# Design review: a nanobody against CbiX

One helical leucine on the bacterial cobalamin biosynthesis protein CbiX meets the starting nanobody in different ways: its backbone hydrogen-bonds to CDR1, while its side chain lies against CDR3.

Target sequence, possibly one domain of the protein: MAKLLFLGVHGSADPTNAAMPFIMANGAKQAGHEAQIVLANEAVDLLTGPVAENLVPFGWPPFKEILAETLAAKIPIHV

Starting nanobody: QVQLVESGGGLAKPGGSLRLSCVATGTIYFINAMGWYRQAPGKDRELVAEIDVKRTTNYADSVKGRFTISRDDAKNAVYLQMSDLKSEDTAVYYCNIEGPNIRAGLAELYDYWGQGTRVTVSS

Backbone model:
């Protein structure tokens, strides 16, 4: 069991990199690790309704679904 | 601060229809789930219908086939179309929205509730 911190710094101009901290935190939690997320720079807006609802990372589910999983898993998101 | 404004309640006859609306206003982050609950006098509040981000719906057995929930994310709104109303549907209906809020720099899921809209079904 590891304690992992994922830093998000990308916003809606780079959808895949914006989603990646959440994707990785969800995966770490599923693997039995402790995960936390810190949002900085352009990523601070990822929790706003319009951004979260419309962000579609290439090759991954819509961000709204990824974020919903993160919140349901109670992974801490520091802003 | 998030405010939920419900509308569309009132009096109906058995077999009639009503459409409930709920619009969320104020500082709104992501909306994870939306739903309608109801509470009849002397009874516990119960789930009527809910809809998630994938638009997957869940209905109470007592309303399946008669009620339809929908959401409009552009308007931050949730609707309940009620058809074939019965006296047993008489209750105060509450809009519920689940989403993150930020306190002391930490985002956590919160439930937001409307003040309720009364639906009365009687002859």
């Amino acid at each position: 069991m590891a304690k992992l911190l994922f830093l998000g710094v990308h916003g809606s101009a780079d959808p895949t990199n914006a989603a990646m901290p959440f994707i990785m935190a969800n995966g770490a939690k599923q693997a039995g690790h402790e995960a936390q997320i810190v949002l900085a720079n352009e990523a601070v807006d990822l929790l706003t309704g319009p951004v979260a609802e419309n962000l579609v990372p290439f090759g991954w589910p819509p961000f709204k679904e990824i974020l919903a999983e993160t919140l349901a898993a109670k992974i801490p998101i520091h802003v | 601060q998030v405010q939920l404004v419900e509308s569309g309640g009132g009096l109906a006859k058995p077999g009639g229809s009503l459409r409930l609306s709920c619009v969320a206003t104020g500082t709104i982050y992501f909306i994870n789930a939306m739903g309608w609950y109801r509470q009849a006098p002397g009874k516990d509040r119960e789930l009527v219908a809910e809809i998630d981000v994938k638009r997957t719906t869940n209905y109470a057995d007592s309303v399946k086939g008669r009620f339809t929930i929908s959401r409009d994310d552009a308007k931050n709104a949730v609707y309940l179309q009620m058809s074939d109303l019965k006296s047993e549907d008489t209750a105060v209906y509450y809009c519920n929205i689940e989403g993150p809020n930020i306190r002391a720099g930490l985002a956590e899921l919160y439930d937001y509730w409307g003040q309720g809209t009364r639906v009365t079904v009687s002859s």

Numbering runs sequentially along each chain, not by an antibody scheme, making that leucine target L47. Binder F30 supplies the hydrogen bond and rests among the target's helical residues A52, K64, L67, A68 and L71. CDR2 meets target K64 and E65, and CDR3 follows the target loop from P76 to V79. All structures, and all verdicts on whether binding gains, suffers or stays the same, come from computation rather than measurement.

## The CDR1 edge and the CDR3 backbone

With I28N in CDR1, the binder's predicted grip on the target tightens. I28 only grazes target G49, whereas N28 forms a backbone-to-backbone hydrogen bond with it and leans on target T48. Asparagine tolerates backbone shapes that branched isoleucine resists, which may let the bond form. Although CDR3 gives up contacts with target L47, I77 and H78, this design becomes the reference, the best so far and the basis for further replacements.

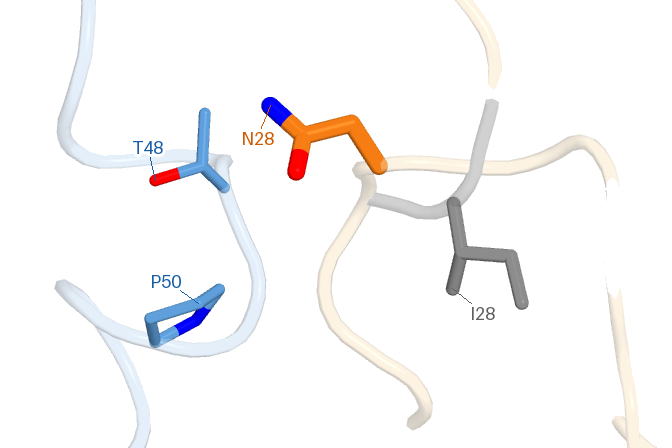
I28N near target T48 and P50, with the old side chain gray, the new one orange and target residues blue. Here and below, any dashes link polar atoms that lie close in one sampled model; the text goes by what most predictions agree on, which may be fewer bonds.

Pairing G105S with L106I in CDR3 seemingly leaves computed affinity about the same as the reference's. Binder position 105 keeps its backbone bond to target V79, and 106 shifts from target P76 to H78. Binder N32 and A107 regain contact with target A68 and I77, respectively, to no evident net benefit. Neither replacement is kept.

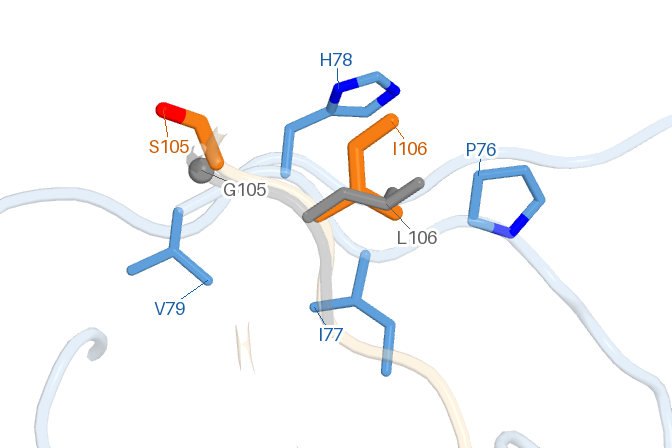
G105S and L106I beside target P76, I77, H78 and V79.

## The helical face and its borders

Against the reference, the design combining N32Q in CDR1 and A104G in CDR3 wins on predicted affinity. The longer Q32 settles against target A68, which N32 hardly reaches, while position 104 has no lasting target contact either way. Binder V53 gains a backbone hydrogen bond to target K64, and CDR3 recovers packing with target L47 and I77. Glutamine's reach or glycine's flexibility could be responsible, but neither is tested alone. Both enter the reference.

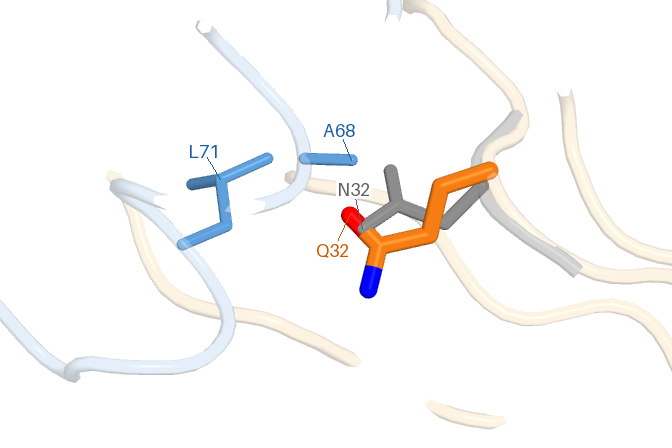
N32Q beside target A68 and L71.

The binder is next modified through F30L in CDR1, and its modelled affinity holds roughly steady. Leucine keeps the backbone bond to target L47 and picks up target G49, but loses the ring's contacts with target L67, A68 and L71. Binder Q32 now reaches target L71, perhaps compensating. The reference retains F30.

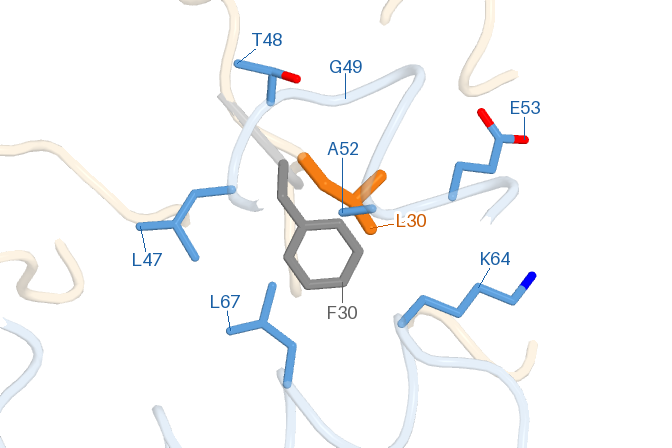
F30L among target L47, A52, E53, K64 and L67.

If the CDR1 reversion N28I goes ahead, the reference is expected to be the better binder. The backbone bond to target G49 disappears, as does the one from binder V53 to target K64. This supports the idea that asparagine helps seat the loop, and N28 stays.

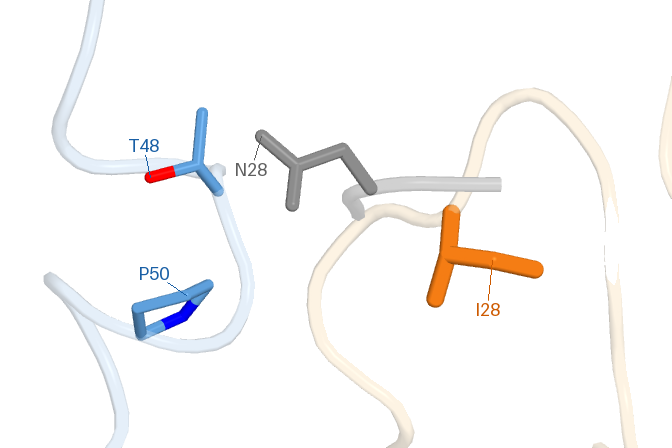
N28I near target T48 and P50.

## CDR3 between the target's loop and helices

G105I in CDR3 loosens the computed grip and is set aside. The backbone bond to target V79 survives and binder Q32 gains target L71, so the contacts do not explain the loss. A bulky, branched residue may strain this stretch of backbone.

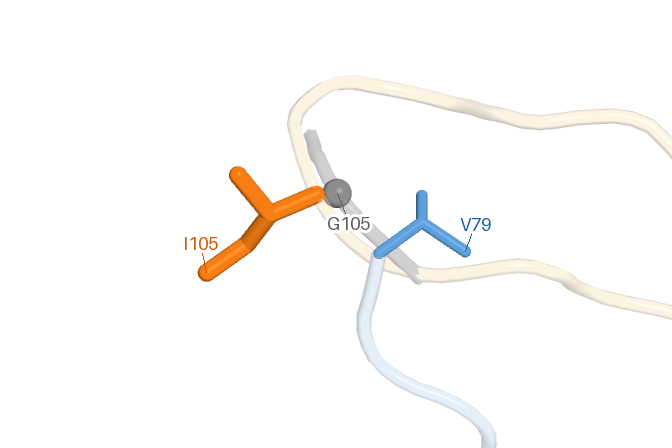
G105I beside target V79.

With P100I in CDR3, predicted affinity appears higher than the reference's. Proline touches only target L71, whereas isoleucine spans target L47 and L71, plausibly covering these hydrophobic side chains better. Binder F30, V53 and I102 lose contact with target A68, E65 and L47, respectively, yet this design becomes the reference.

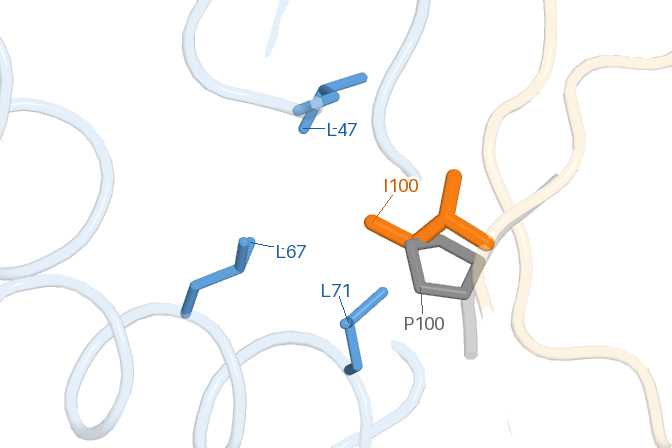
P100I beside target L47, L67 and L71.

## The backbone-bonded positions in CDR1 and CDR3

Against the new reference, F30Q in CDR1 loses heavily on predicted affinity. Glutamine keeps the backbone bond to target L47 and touches target G49 and A52, but abandons target E53, K64, L67 and L71. Binder I100 also slips off target L47. A polar amide is probably a poor substitute for a ring among these leucines.

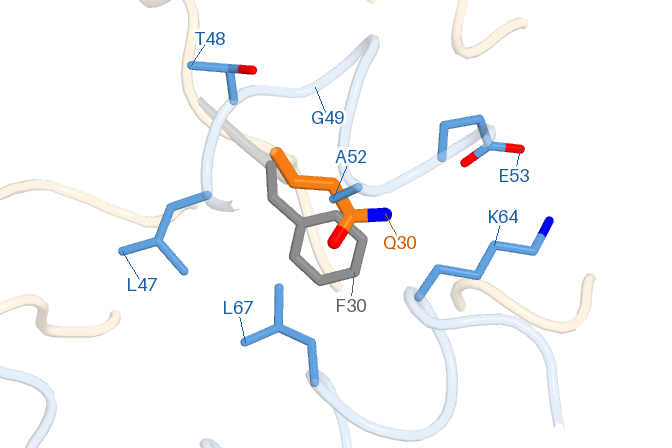
F30Q among target L47, G49, A52, K64 and L67.

When N28I is applied to this reference, modelled affinity falls sharply. Again the CDR1 backbone bond to target G49 gives way to a glancing touch. No other contact changes, leaving the larger penalty unexplained.

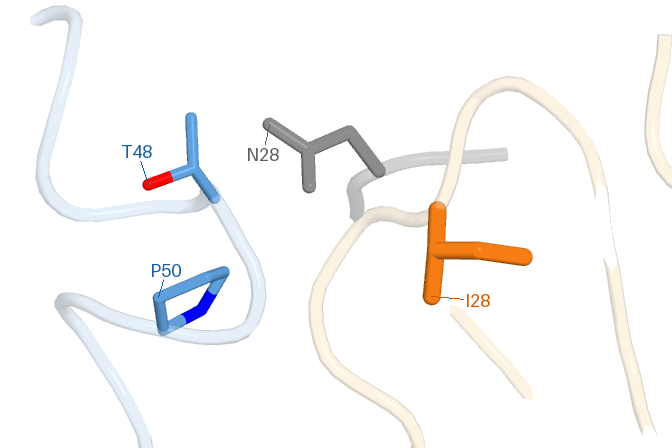
N28I beside target T48 and P50.

Should A107Y be made in CDR3, the reference is predicted to remain the stronger binder. Tyrosine preserves the backbone bond and packing with target I77 and adds target L47 and V79, while binder L106 gains target H78. However, binder I102 loses target V79, suggesting that the large ring displaces a useful neighbor.

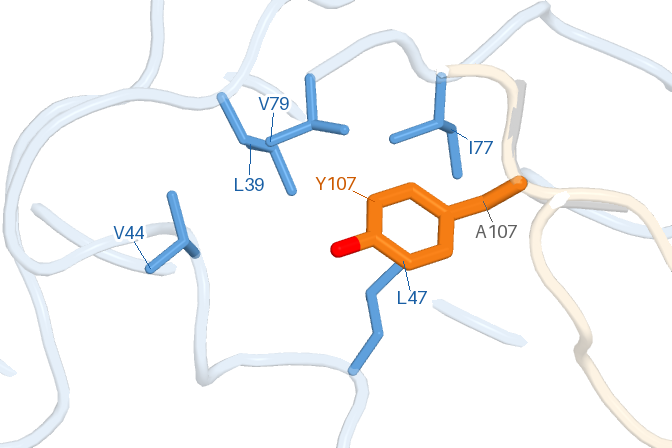
A107Y among target L39, V44, L47, I77 and V79.

## CDR1 and CDR2 along the helices

The predicted grip of the F30E design is looser than the reference's. Glutamate holds the backbone bond to target L47 and still meets target A52 and L67, but no longer E53, K64 or L71. Placing a charge in this largely hydrophobic patch probably adds to the cost of the lost packing.

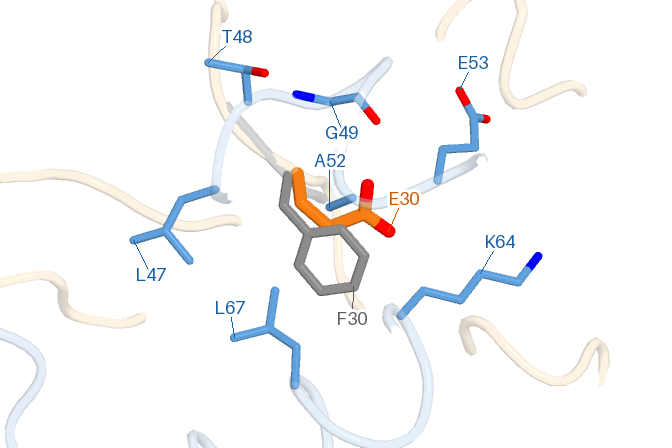
F30E among target L47, A52, E53, K64 and L67.

Q32W in CDR1 seemingly leaves computed affinity far below the reference's. Tryptophan keeps target A68 and extends to target A72, but binder V53 stops packing against target K64. The bulky indole may disturb how the adjacent CDR2 sits on the helix.

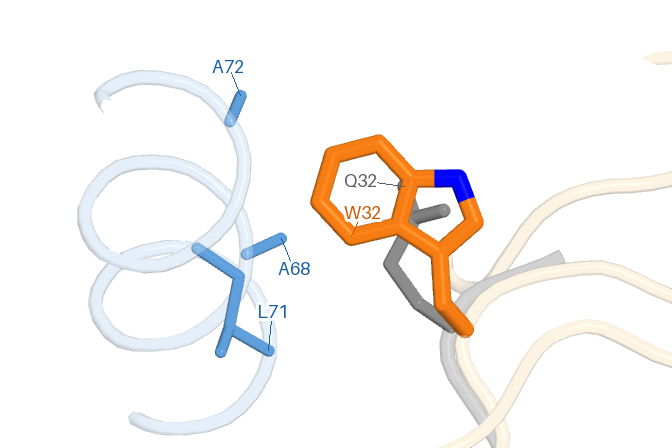
Q32W beside target A68, L71 and A72.

Compared with the reference, N28Y in CDR1 loses on modelled affinity. Tyrosine retains the backbone bond to target G49 and adds contact with target T48, so the contacts offer no clear cause. That bond alone evidently cannot account for the preference for asparagine, whose small size may also matter.

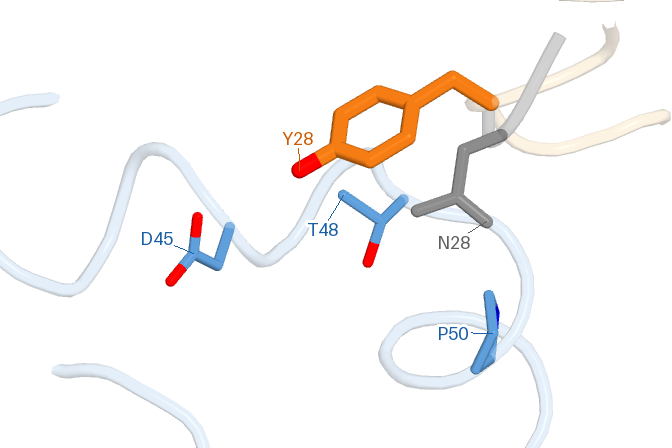
N28Y near target D45, T48 and P50.

Through F30Y the binder gains a hydroxyl, and its predicted affinity falls. Tyrosine keeps most of the ring's contacts, losing target E53 while adding a hydrogen bond to the backbone of target K64. That bond may not repay the cost of stripping water from the hydroxyl and making room for it.

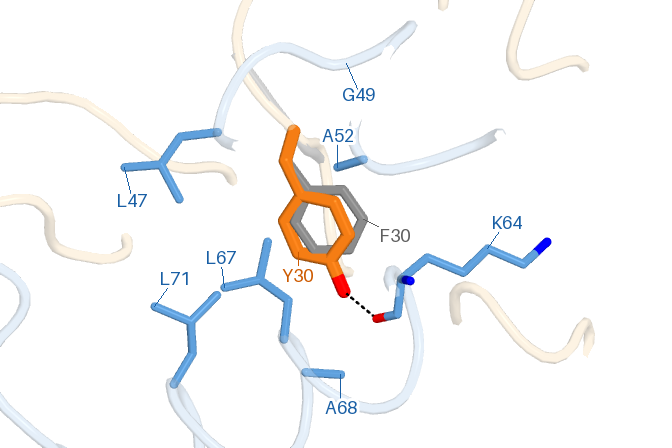
F30Y among target L47, A52, K64, L67 and L71.

If K54F is introduced in CDR2, the reference is expected to bind better. Phenylalanine touches target E65, as lysine does, and also reaches target A68. It removes a positive charge near the acidic target E65, which may outweigh the added packing, though no salt bridge is seen with lysine.

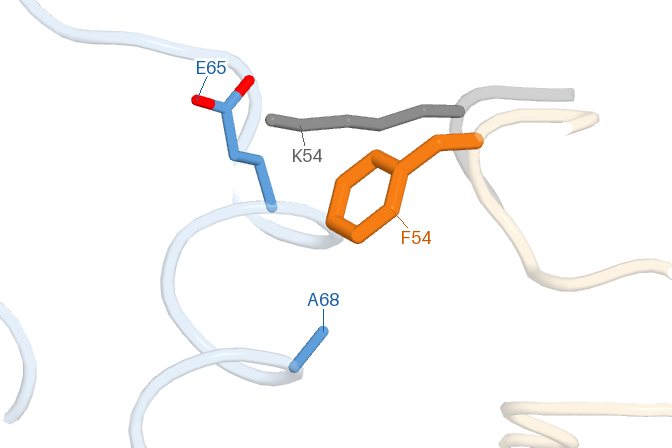
K54F beside target E65 and A68.

F30L, repeated on the present reference, greatly loosens the computed grip. Leucine again misses target L67 and L71. Binder Q32 now trades target A68 for L71 instead of holding both, and binder L106 gains target H78. Only P100I separates this background from the one where F30L ties, so tolerance at binder position 30 appears to depend on position 100.

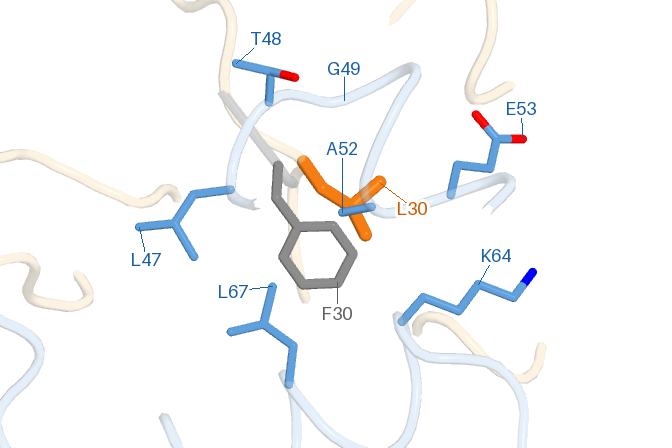
F30L among target L47, G49, A52, E53, K64 and L67.

With F30A in CDR1 and L106S in CDR3 together, predicted affinity appears lower than the reference's. A30 keeps only the backbone bond to target L47, and S106 leaves target P76 to skim I77 and H78. Binder I100 loses target L47, while binder Q32 gains target L71. Lost hydrophobic packing is a likely cause, but it cannot be assigned to either replacement alone.

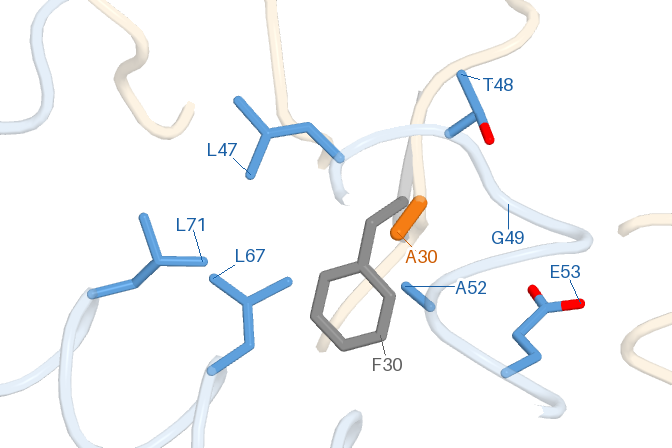
F30A among target L47, A52, E53, L67 and L71.

## The whole interface

The best design is the reference established by P100I, which also carries I28N, N32Q and A104G. It is predicted to bind far better than the starting nanobody, and its interface is modelled with confidence.

Final sequence: QVQLVESGGGLAKPGGSLRLSCVATGTNYFIQAMGWYRQAPGKDRELVAEIDVKRTTNYADSVKGRFTISRDDAKNAVYLQMSDLKSEDTAVYYCNIEGINIRGGLAELYDYWGQGTRVTVSS

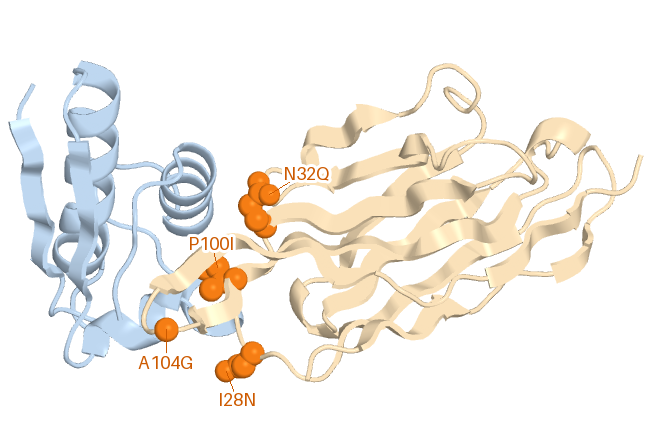
The final complex, with the target pale blue, the binder pale orange and side chains that differ from the start as orange spheres.

The predictions favor a binder that combines hydrophobic cover of the target's helices with backbone hydrogen bonds on either side. At the center, they prefer phenylalanine at binder position 30, reaching target L67 and L71, and isoleucine at 100, spanning target L47 and L71. Asparagine is preferred at binder position 28, beside target G49, and lysine at 54, beside target E65. Binder Q32 and G104 are supported only as a pair. Small residues suit binder positions 105 and 107, whose backbones bond to target V79 and I77.

On the binder, the predictions argue against polar or charged residues at 30, leucine there alongside I100, isoleucine or tyrosine at 28, phenylalanine at 54, and much greater bulk at 32, 105 or 107. Around the central patch, added aromatic rings touch more of the target yet lower predicted affinity, so extra contact alone is a poor reason to keep a replacement.